# Nanobody mutations against an NfeD-like C-terminal domain-containing protein

The target was an NfeD-like C-terminal domain-containing protein from Pseudonocardiaceae.

Target sequence, possibly a single domain of the protein: MRAVDRSGAPDDPADPPVREPGRPRRTGAAEQATVHTMHADGSVTLLSDGGVLFDAGAAAVAEGGWRALRPGQRVTVLRRGRVVVAVVHPV

Starting nanobody (VHH), numbered sequentially along the chain: QVQLAESGGGLVQPGGSLRLSCSASGGTLPLIYQGWYRQAPGKQRELVASILDGGGDRTNYADSVKGRFTISRDNVEKRVYLEMNNLKPEDTAVYYCNAFDGVELYWGQGTQVTVSS

All structures and binding effects described here were computed, not measured.

## 1. L52Q and G54F

The first round introduced L52Q and G54F into the binder's CDR2. Leu52 had packed against Val91, the last residue of the target chain, while Gly54 had no stable contact. The modelled interface improved greatly, and both mutations were carried forward.

Gln52 still touched Val91, packed against and hydrogen-bonded to target Thr76, and formed a hydrogen bond to the backbone of target His89. Phe54 lay against target Gln32 and Val91. An amide able to reach polar partners and a ring covering more surface could both have helped, although this round did not separate them.

The pose also shifted. Binder Ile32 moved from target Gly28 to Ala29, binder Tyr37 met target Gly64, and binder Arg45 formed a salt bridge with target Glu63. Binder Tyr33 and Gln44 stopped packing against target Val91 and Arg67, respectively.

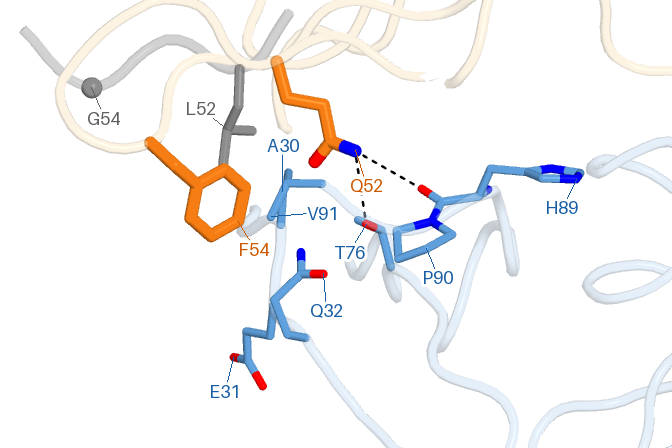
L52Q and G54F with target Gln32, Thr76, His89 and Val91, showing old side chains in gray, new ones in orange and target residues in blue. Only one of the repeated predictions is pictured each time, with dashes for its possible hydrogen bonds; a bond that most other predictions lack is treated as absent in the text.

## 2. D53N

D53N neutralized a CDR2 aspartate that had no lasting contact with the target. The mutation was predicted to destabilize the complex severely, and no reliable pose emerged. The contacts did not explain this, though Asp53 may have helped shape the loop carrying Gln52 and Phe54.

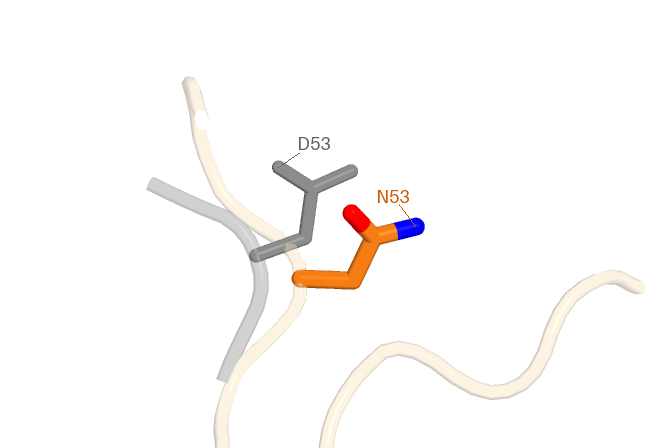
D53N overlaid on the earlier pose, with no target residue close enough to draw.

## 3. L105Y

In CDR3, Leu105 rested against Glu63, in a target helix, and L105Y replaced it with a larger, aromatic residue. Affinity was expected to fall sharply, and the binder could not be placed with confidence. A rigid ring with a hydroxyl may have fitted poorly between that helix and the nearby target strands.

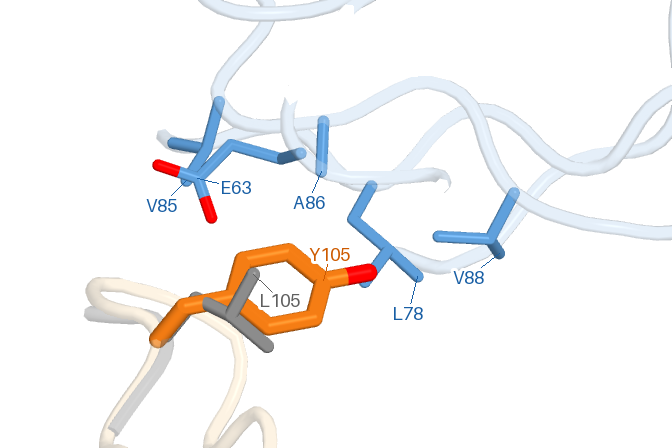
L105Y overlaid on the earlier pose, with target Glu63, Leu78, Val85, Ala86 and Val88.

## 4. Q52Y

Q52Y changed the CDR2 glutamine that touched target Thr76 and Val91 and hydrogen-bonded to Thr76 and the His89 backbone. The modelled interface deteriorated markedly relative to the best design so far, leaving the pose uncertain. Tyrosine can also form hydrogen bonds, but its bulk and single hydroxyl probably could not reproduce the geometry of a flexible amide.

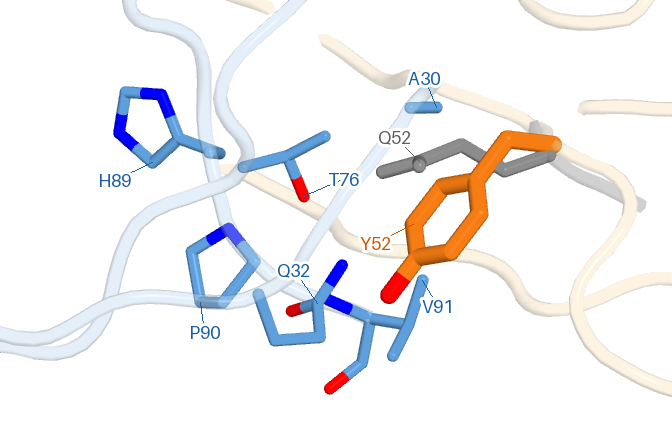
Q52Y overlaid on the earlier pose, with target Thr76, His89, Pro90 and Val91.

## 5. Y33Q

Tyr33 in CDR1 covered Leu78 and Val88, hydrophobic residues on the target's strands. Its replacement in Y33Q was predicted to be strongly destabilizing, and no dependable binding mode was found. A narrow, polar glutamine probably made a poor substitute for the broad face of tyrosine on this patch.

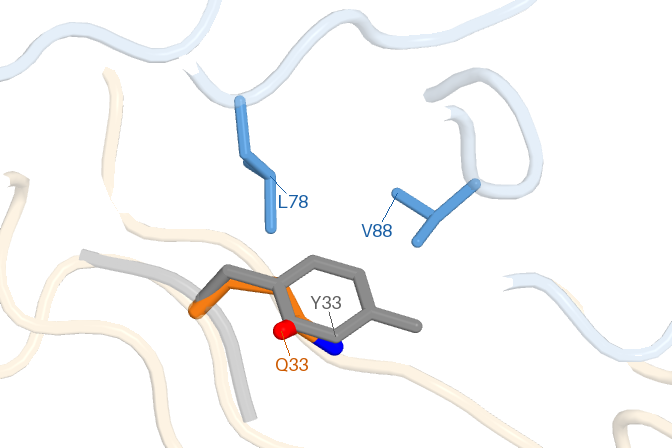
Y33Q overlaid on the earlier pose, with target Leu78 and Val88.

## 6. P30Y

P30Y altered a CDR1 proline that only grazed target Arg26. The mutation was expected to reduce affinity substantially. The binder adopted a different pose, in which Tyr30 found no stable partner. Because proline restricts the backbone, its value may have lain in shaping CDR1 more than in touching the target.

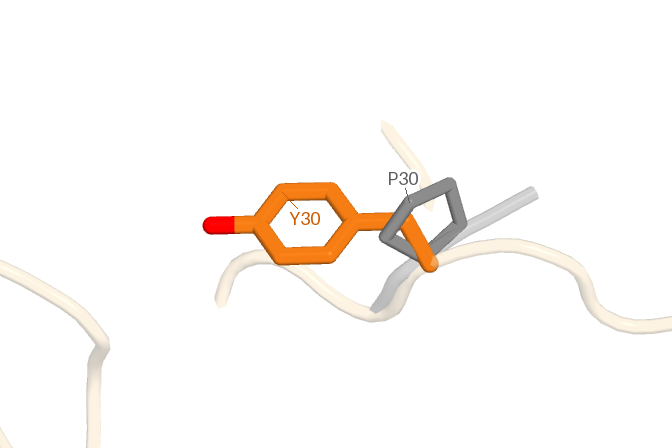
P30Y with the earlier binder overlaid on the new pose and no target residue near enough to draw.

## 7. L105F

With L105F, the CDR3 leucine lying against target Glu63 became phenylalanine. The modelled interface deteriorated considerably.

Phe105 packed against target Leu78, Val85 and Ala86, a chemically reasonable setting for its ring. However, binder Tyr37 lost target Gly64, the salt bridge from binder Arg45 to target Glu63 broke, and the backbone hydrogen bond between binder Gly102 and target Gly28 disappeared. Accommodating the ring apparently cost more elsewhere than it gained locally. Taken with L105Y, this pointed to shape as a problem even without the hydroxyl.

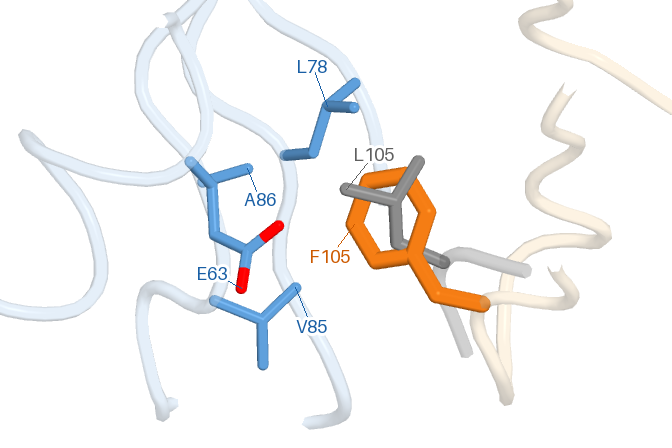
L105F with target Glu63, Leu78, Val85 and Ala86.

## 8. Y33F and F100Q

This round combined Y33F in CDR1 with F100Q in CDR3. Tyr33 had contacted target Leu78 and Val88, and Phe100 had contacted target Leu78, Arg79 and Val85. Together the mutations were predicted to destabilize the complex greatly, and no trustworthy pose was obtained. Removing the ring at position 100 from a largely hydrophobic surface was a plausible cause, but its effect could not be separated from loss of the Tyr33 hydroxyl.

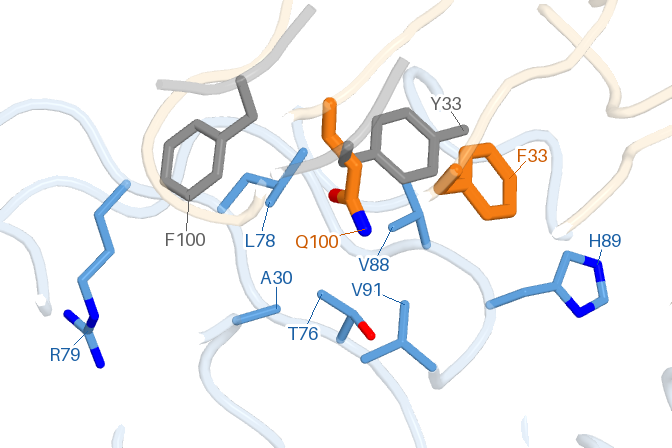
Y33F and F100Q with target Leu78, Arg79 and Val88.

## 9. P30W

P30W placed tryptophan at the CDR1 position where proline lightly brushed target Arg26. A large reduction in affinity was expected. Trp30 made no persistent contact, and the salt bridge between binder Arg45 and target Glu63 was lost. As with tyrosine, the aromatic side chain seemed to offer nothing in exchange for the backbone restraint of proline.

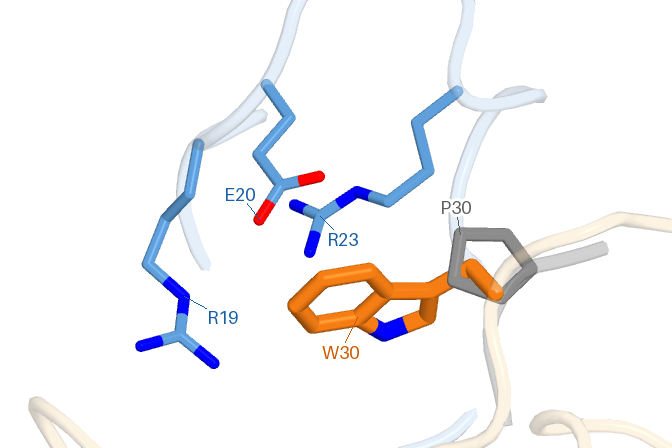
P30W with the earlier binder overlaid on the new pose, alongside target Arg19, Glu20 and Arg23.

## 10. L29T and Q52S

L29T in CDR1 was paired with Q52S in CDR2. Leu29 had packed against target Arg26, while Gln52 had linked target Thr76, the His89 backbone and Val91. The modelled interface deteriorated severely, and the binder's position became uncertain. Serine was probably too short to span the partners of glutamine, and threonine offered less nonpolar surface than leucine. Either change, or both, could have been responsible.

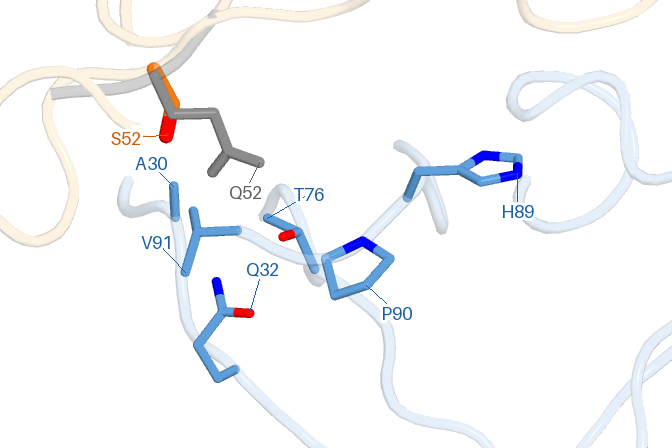
Q52S overlaid on the earlier pose, with target Thr76, His89, Pro90 and Val91.

## 11. F54S

F54S removed the CDR2 ring that lay against target Gln32 and Val91. The mutation was predicted to destabilize the complex substantially.

Like the original glycine, Ser54 did not engage the target consistently. Binder Gln52 also stopped packing against target Thr76, and the salt bridge from binder Arg45 to target Glu63 was lost. This single change suggested that Phe54 mattered in its own right, both covering target surface and helping to seat neighbouring residues.

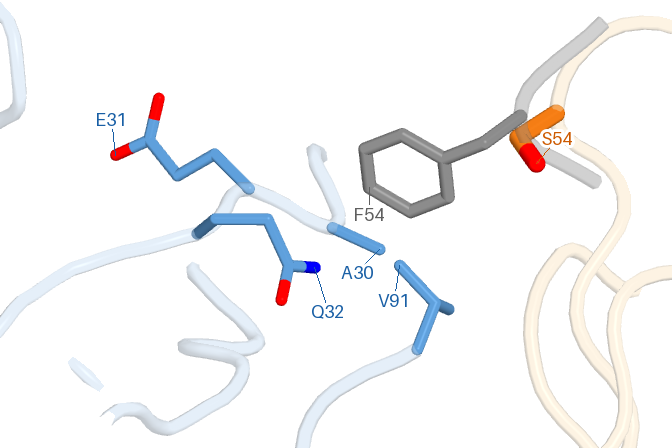
F54S with target Ala30, Glu31, Gln32 and Val91.

## 12. R58Y

Arg58 in CDR2, which packed against target Val91, was replaced in R58Y. This was expected to reduce affinity greatly, and the prediction yielded no reliable pose. Tyrosine lacks the flexibility and positive charge of arginine, either of which may have mattered beside the end of the modelled target chain.

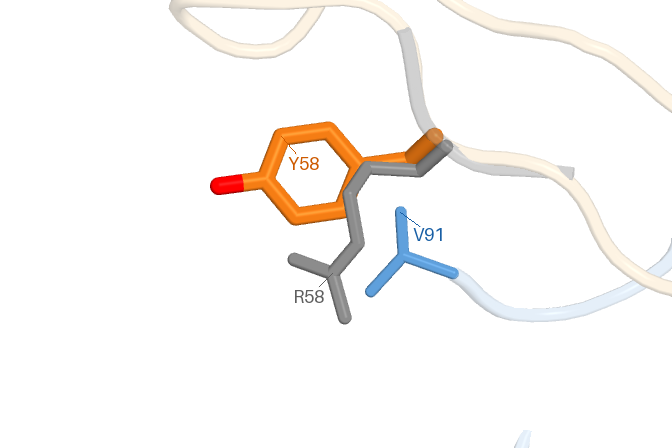
R58Y with target Val91.

## 13. V103E

V103E introduced a negative charge into CDR3. Val103 had touched target Pro24 and formed a backbone hydrogen bond with target Arg80. The modelled interface improved markedly, and this variant, carrying L52Q, G54F and V103E, became the best design so far.

Glu103 kept the backbone hydrogen bond and packed against Arg80 in place of Pro24. Its longer side chain could lie along the arginine, and its charge probably suited a region that also held target Arg25 and Arg26. No salt bridge was identified for Glu103, so the electrostatic benefit remained an inference.

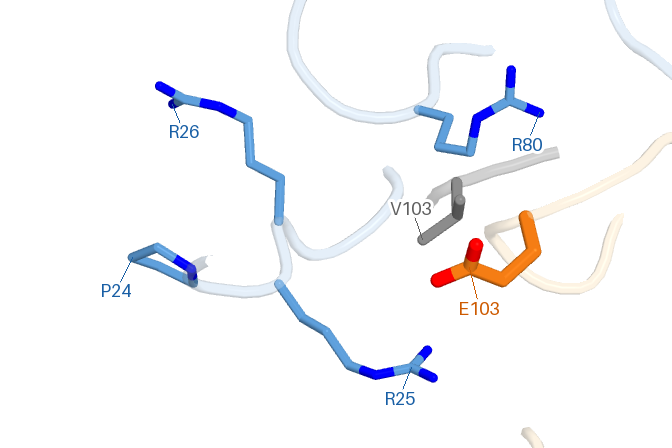
V103E with target Pro24, Arg25, Arg26 and Arg80.

## 14. L105Q

L105Q put a polar residue of broadly similar size in place of the CDR3 leucine contacting target Glu63. Compared with the best design so far, which now included Glu103, the complex was predicted to be far less stable and had no well-defined pose. Although Glu63 is charged, nearby target Leu78, Val85 and Ala86 are nonpolar. Together with the aromatic variants, this suggested a need for both the shape and the hydrophobicity of leucine.

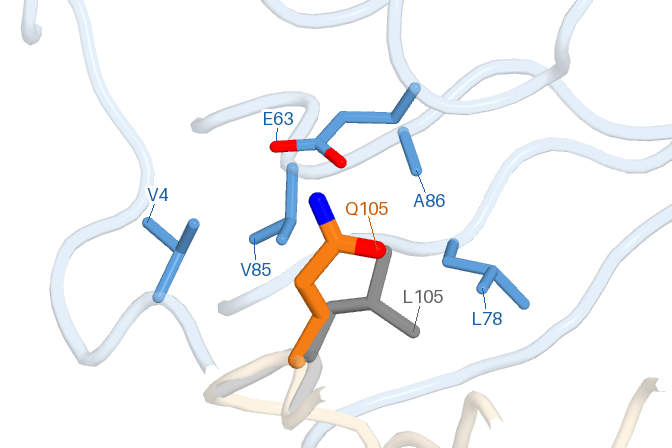
L105Q overlaid on the earlier pose, with target Glu63, Leu78, Val85 and Ala86.

## 15. F100L

F100L exchanged the CDR3 ring resting on target Leu78, Arg79 and Val85 for a smaller hydrophobic side chain. Expected affinity dropped steeply. The binder took up a different pose, with Leu100 against target His36. Hydrophobicity alone thus appeared insufficient at position 100, and the size and flat face of phenylalanine probably helped hold the binder on the original site.

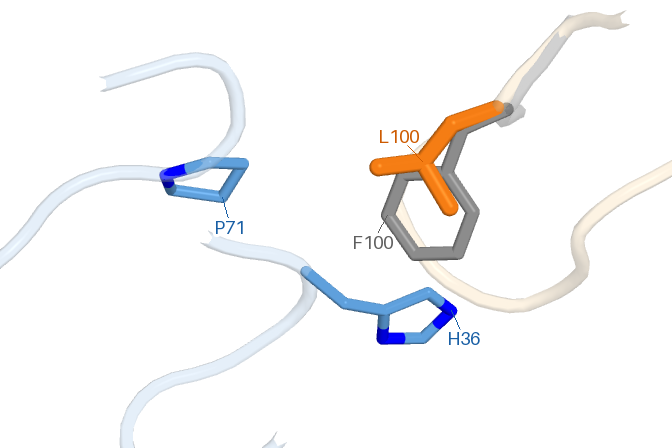
F100L with the earlier binder overlaid on the new pose, alongside target His36 and Pro71.

## 16. T59V

T59V swapped a hydroxyl for a methyl group at a CDR2 position with no regular target contact. The modelled interface was essentially unchanged, and the mutation was not carried forward. Val59 likewise made no stable contact, and its close resemblance to threonine in shape probably left the local structure intact.

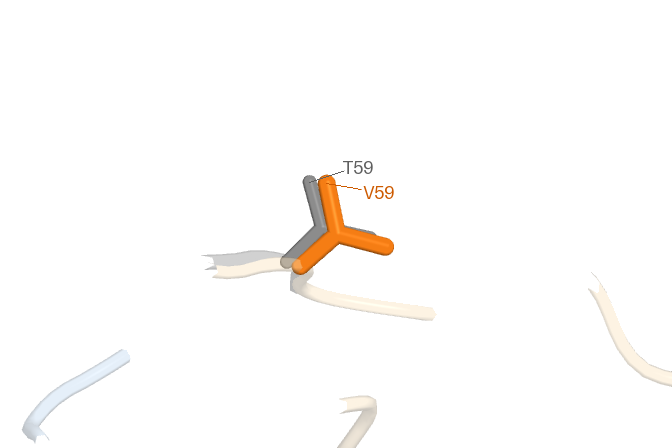
T59V, with no target residue close enough to draw.

## 17. Y33W and L105I

Y33W enlarged the CDR1 ring on target Leu78 and Val88, while L105I moved the branch point of the CDR3 side chain on target Glu63. The pair was predicted to be highly destabilizing, and no convincing pose was found. Both residues stayed hydrophobic, so a mismatch in shape was plausible, but it could not be assigned to either position.

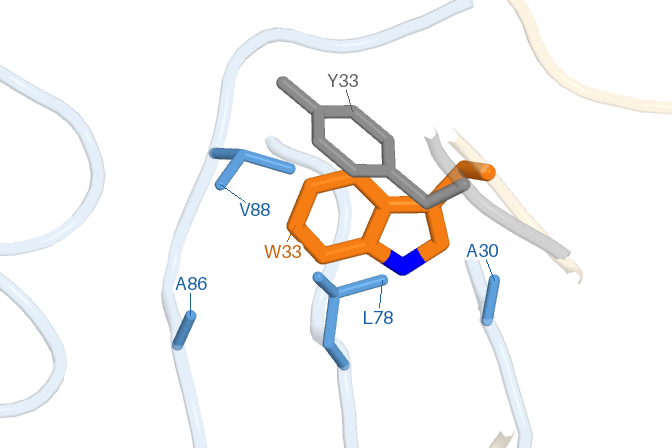
Y33W overlaid on the earlier pose, with target Ala30, Leu78, Ala86 and Val88.

## 18. I32Y and Y33F

Adjacent CDR1 residues were changed by I32Y and Y33F. Ile32 had packed against target Ala29, and Tyr33 against target Leu78 and Val88. The modelled interface deteriorated sharply.

The pose shifted, yet Tyr32 touched target Arg26 as well as Ala29, and Phe33 retained the partners of tyrosine. These contacts therefore did not account for the decline. Added bulk at position 32 or the missing hydroxyl at position 33 may have disturbed the fit, but neither was tested alone.

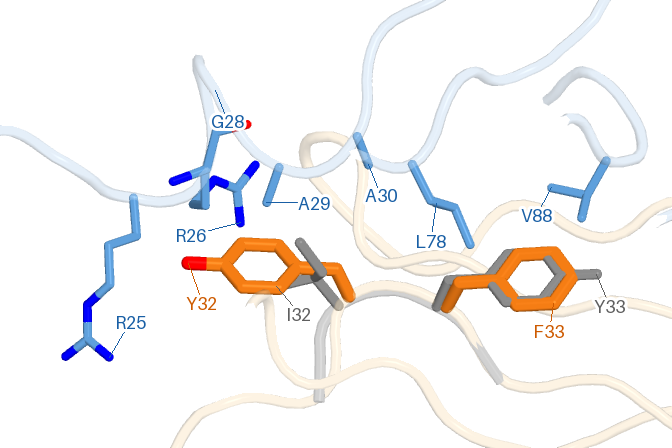
I32Y and Y33F with target Arg26, Ala29, Leu78 and Val88.

## 19. T59Y and G102L

T59Y in CDR2 was combined with G102L in CDR3. Thr59 had no steady partner, and Gly102 made only glancing contact with target Gly28, Arg79 and Arg80. The mutations were expected to reduce affinity severely, and the pose could not be determined reliably. Leucine may have crowded a spot where glycine allowed a close approach. Tyr59 could also have contributed, since tolerance of valine did not imply room for a ring.

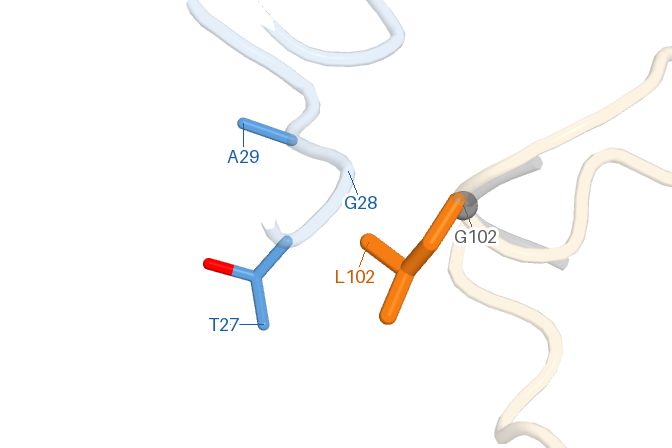
G102L overlaid on the earlier pose, with target Thr27, Gly28 and Ala29.

## Best design and the preferences of the target

The best design overall came from round 13 and carried L52Q, G54F and V103E. Its interface was modelled with confidence and was predicted to be far better than that of the starting nanobody.

Final sequence: QVQLAESGGGLVQPGGSLRLSCSASGGTLPLIYQGWYRQAPGKQRELVASIQDFGGDRTNYADSVKGRFTISRDNVEKRVYLEMNNLKPEDTAVYYCNAFDGEELYWGQGTQVTVSS

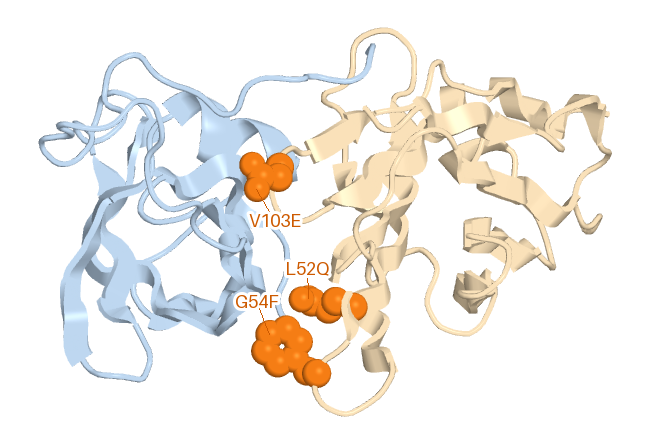
The final complex, with the target in pale blue, the binder in pale orange and side chains differing from the start as orange spheres.

The predictions favored covering the target's strand residues Leu78, Val85 and Val88 with the binder's aromatic Tyr33 and Phe100, flanked by Ile32 on target Ala29. At the end of the target chain, they favored a flexible amide at binder position 52 to hydrogen-bond with target Thr76, a ring at position 54 against target Gln32 and Val91, and retention of Arg58 on Val91. In CDR3, glutamate was preferred to valine at position 103 beside target Arg80, and leucine was preferred to every alternative tried at position 105 beside target Glu63.

Framework residues completed the modelled interface, although none was mutated. Binder Tyr37 and Leu47 packed against target Gly64 and His89, respectively, while binder Asn60 hydrogen-bonded to the backbone of target Pro90 and binder Trp107 to target Glu63.

The predictions disfavored glutamine at binder positions 33 and 105, leucine at 100, serine at 54, and the aromatic residues tried at 30, 52, 58 and 105. They also favored keeping Pro30 and Asp53 despite their having little or no target contact. Caution about enlarging Ile32 or Gly102 rested only on paired mutations. Overall, the predictions favored side chains that added contacts while preserving the fit of the rest of the interface.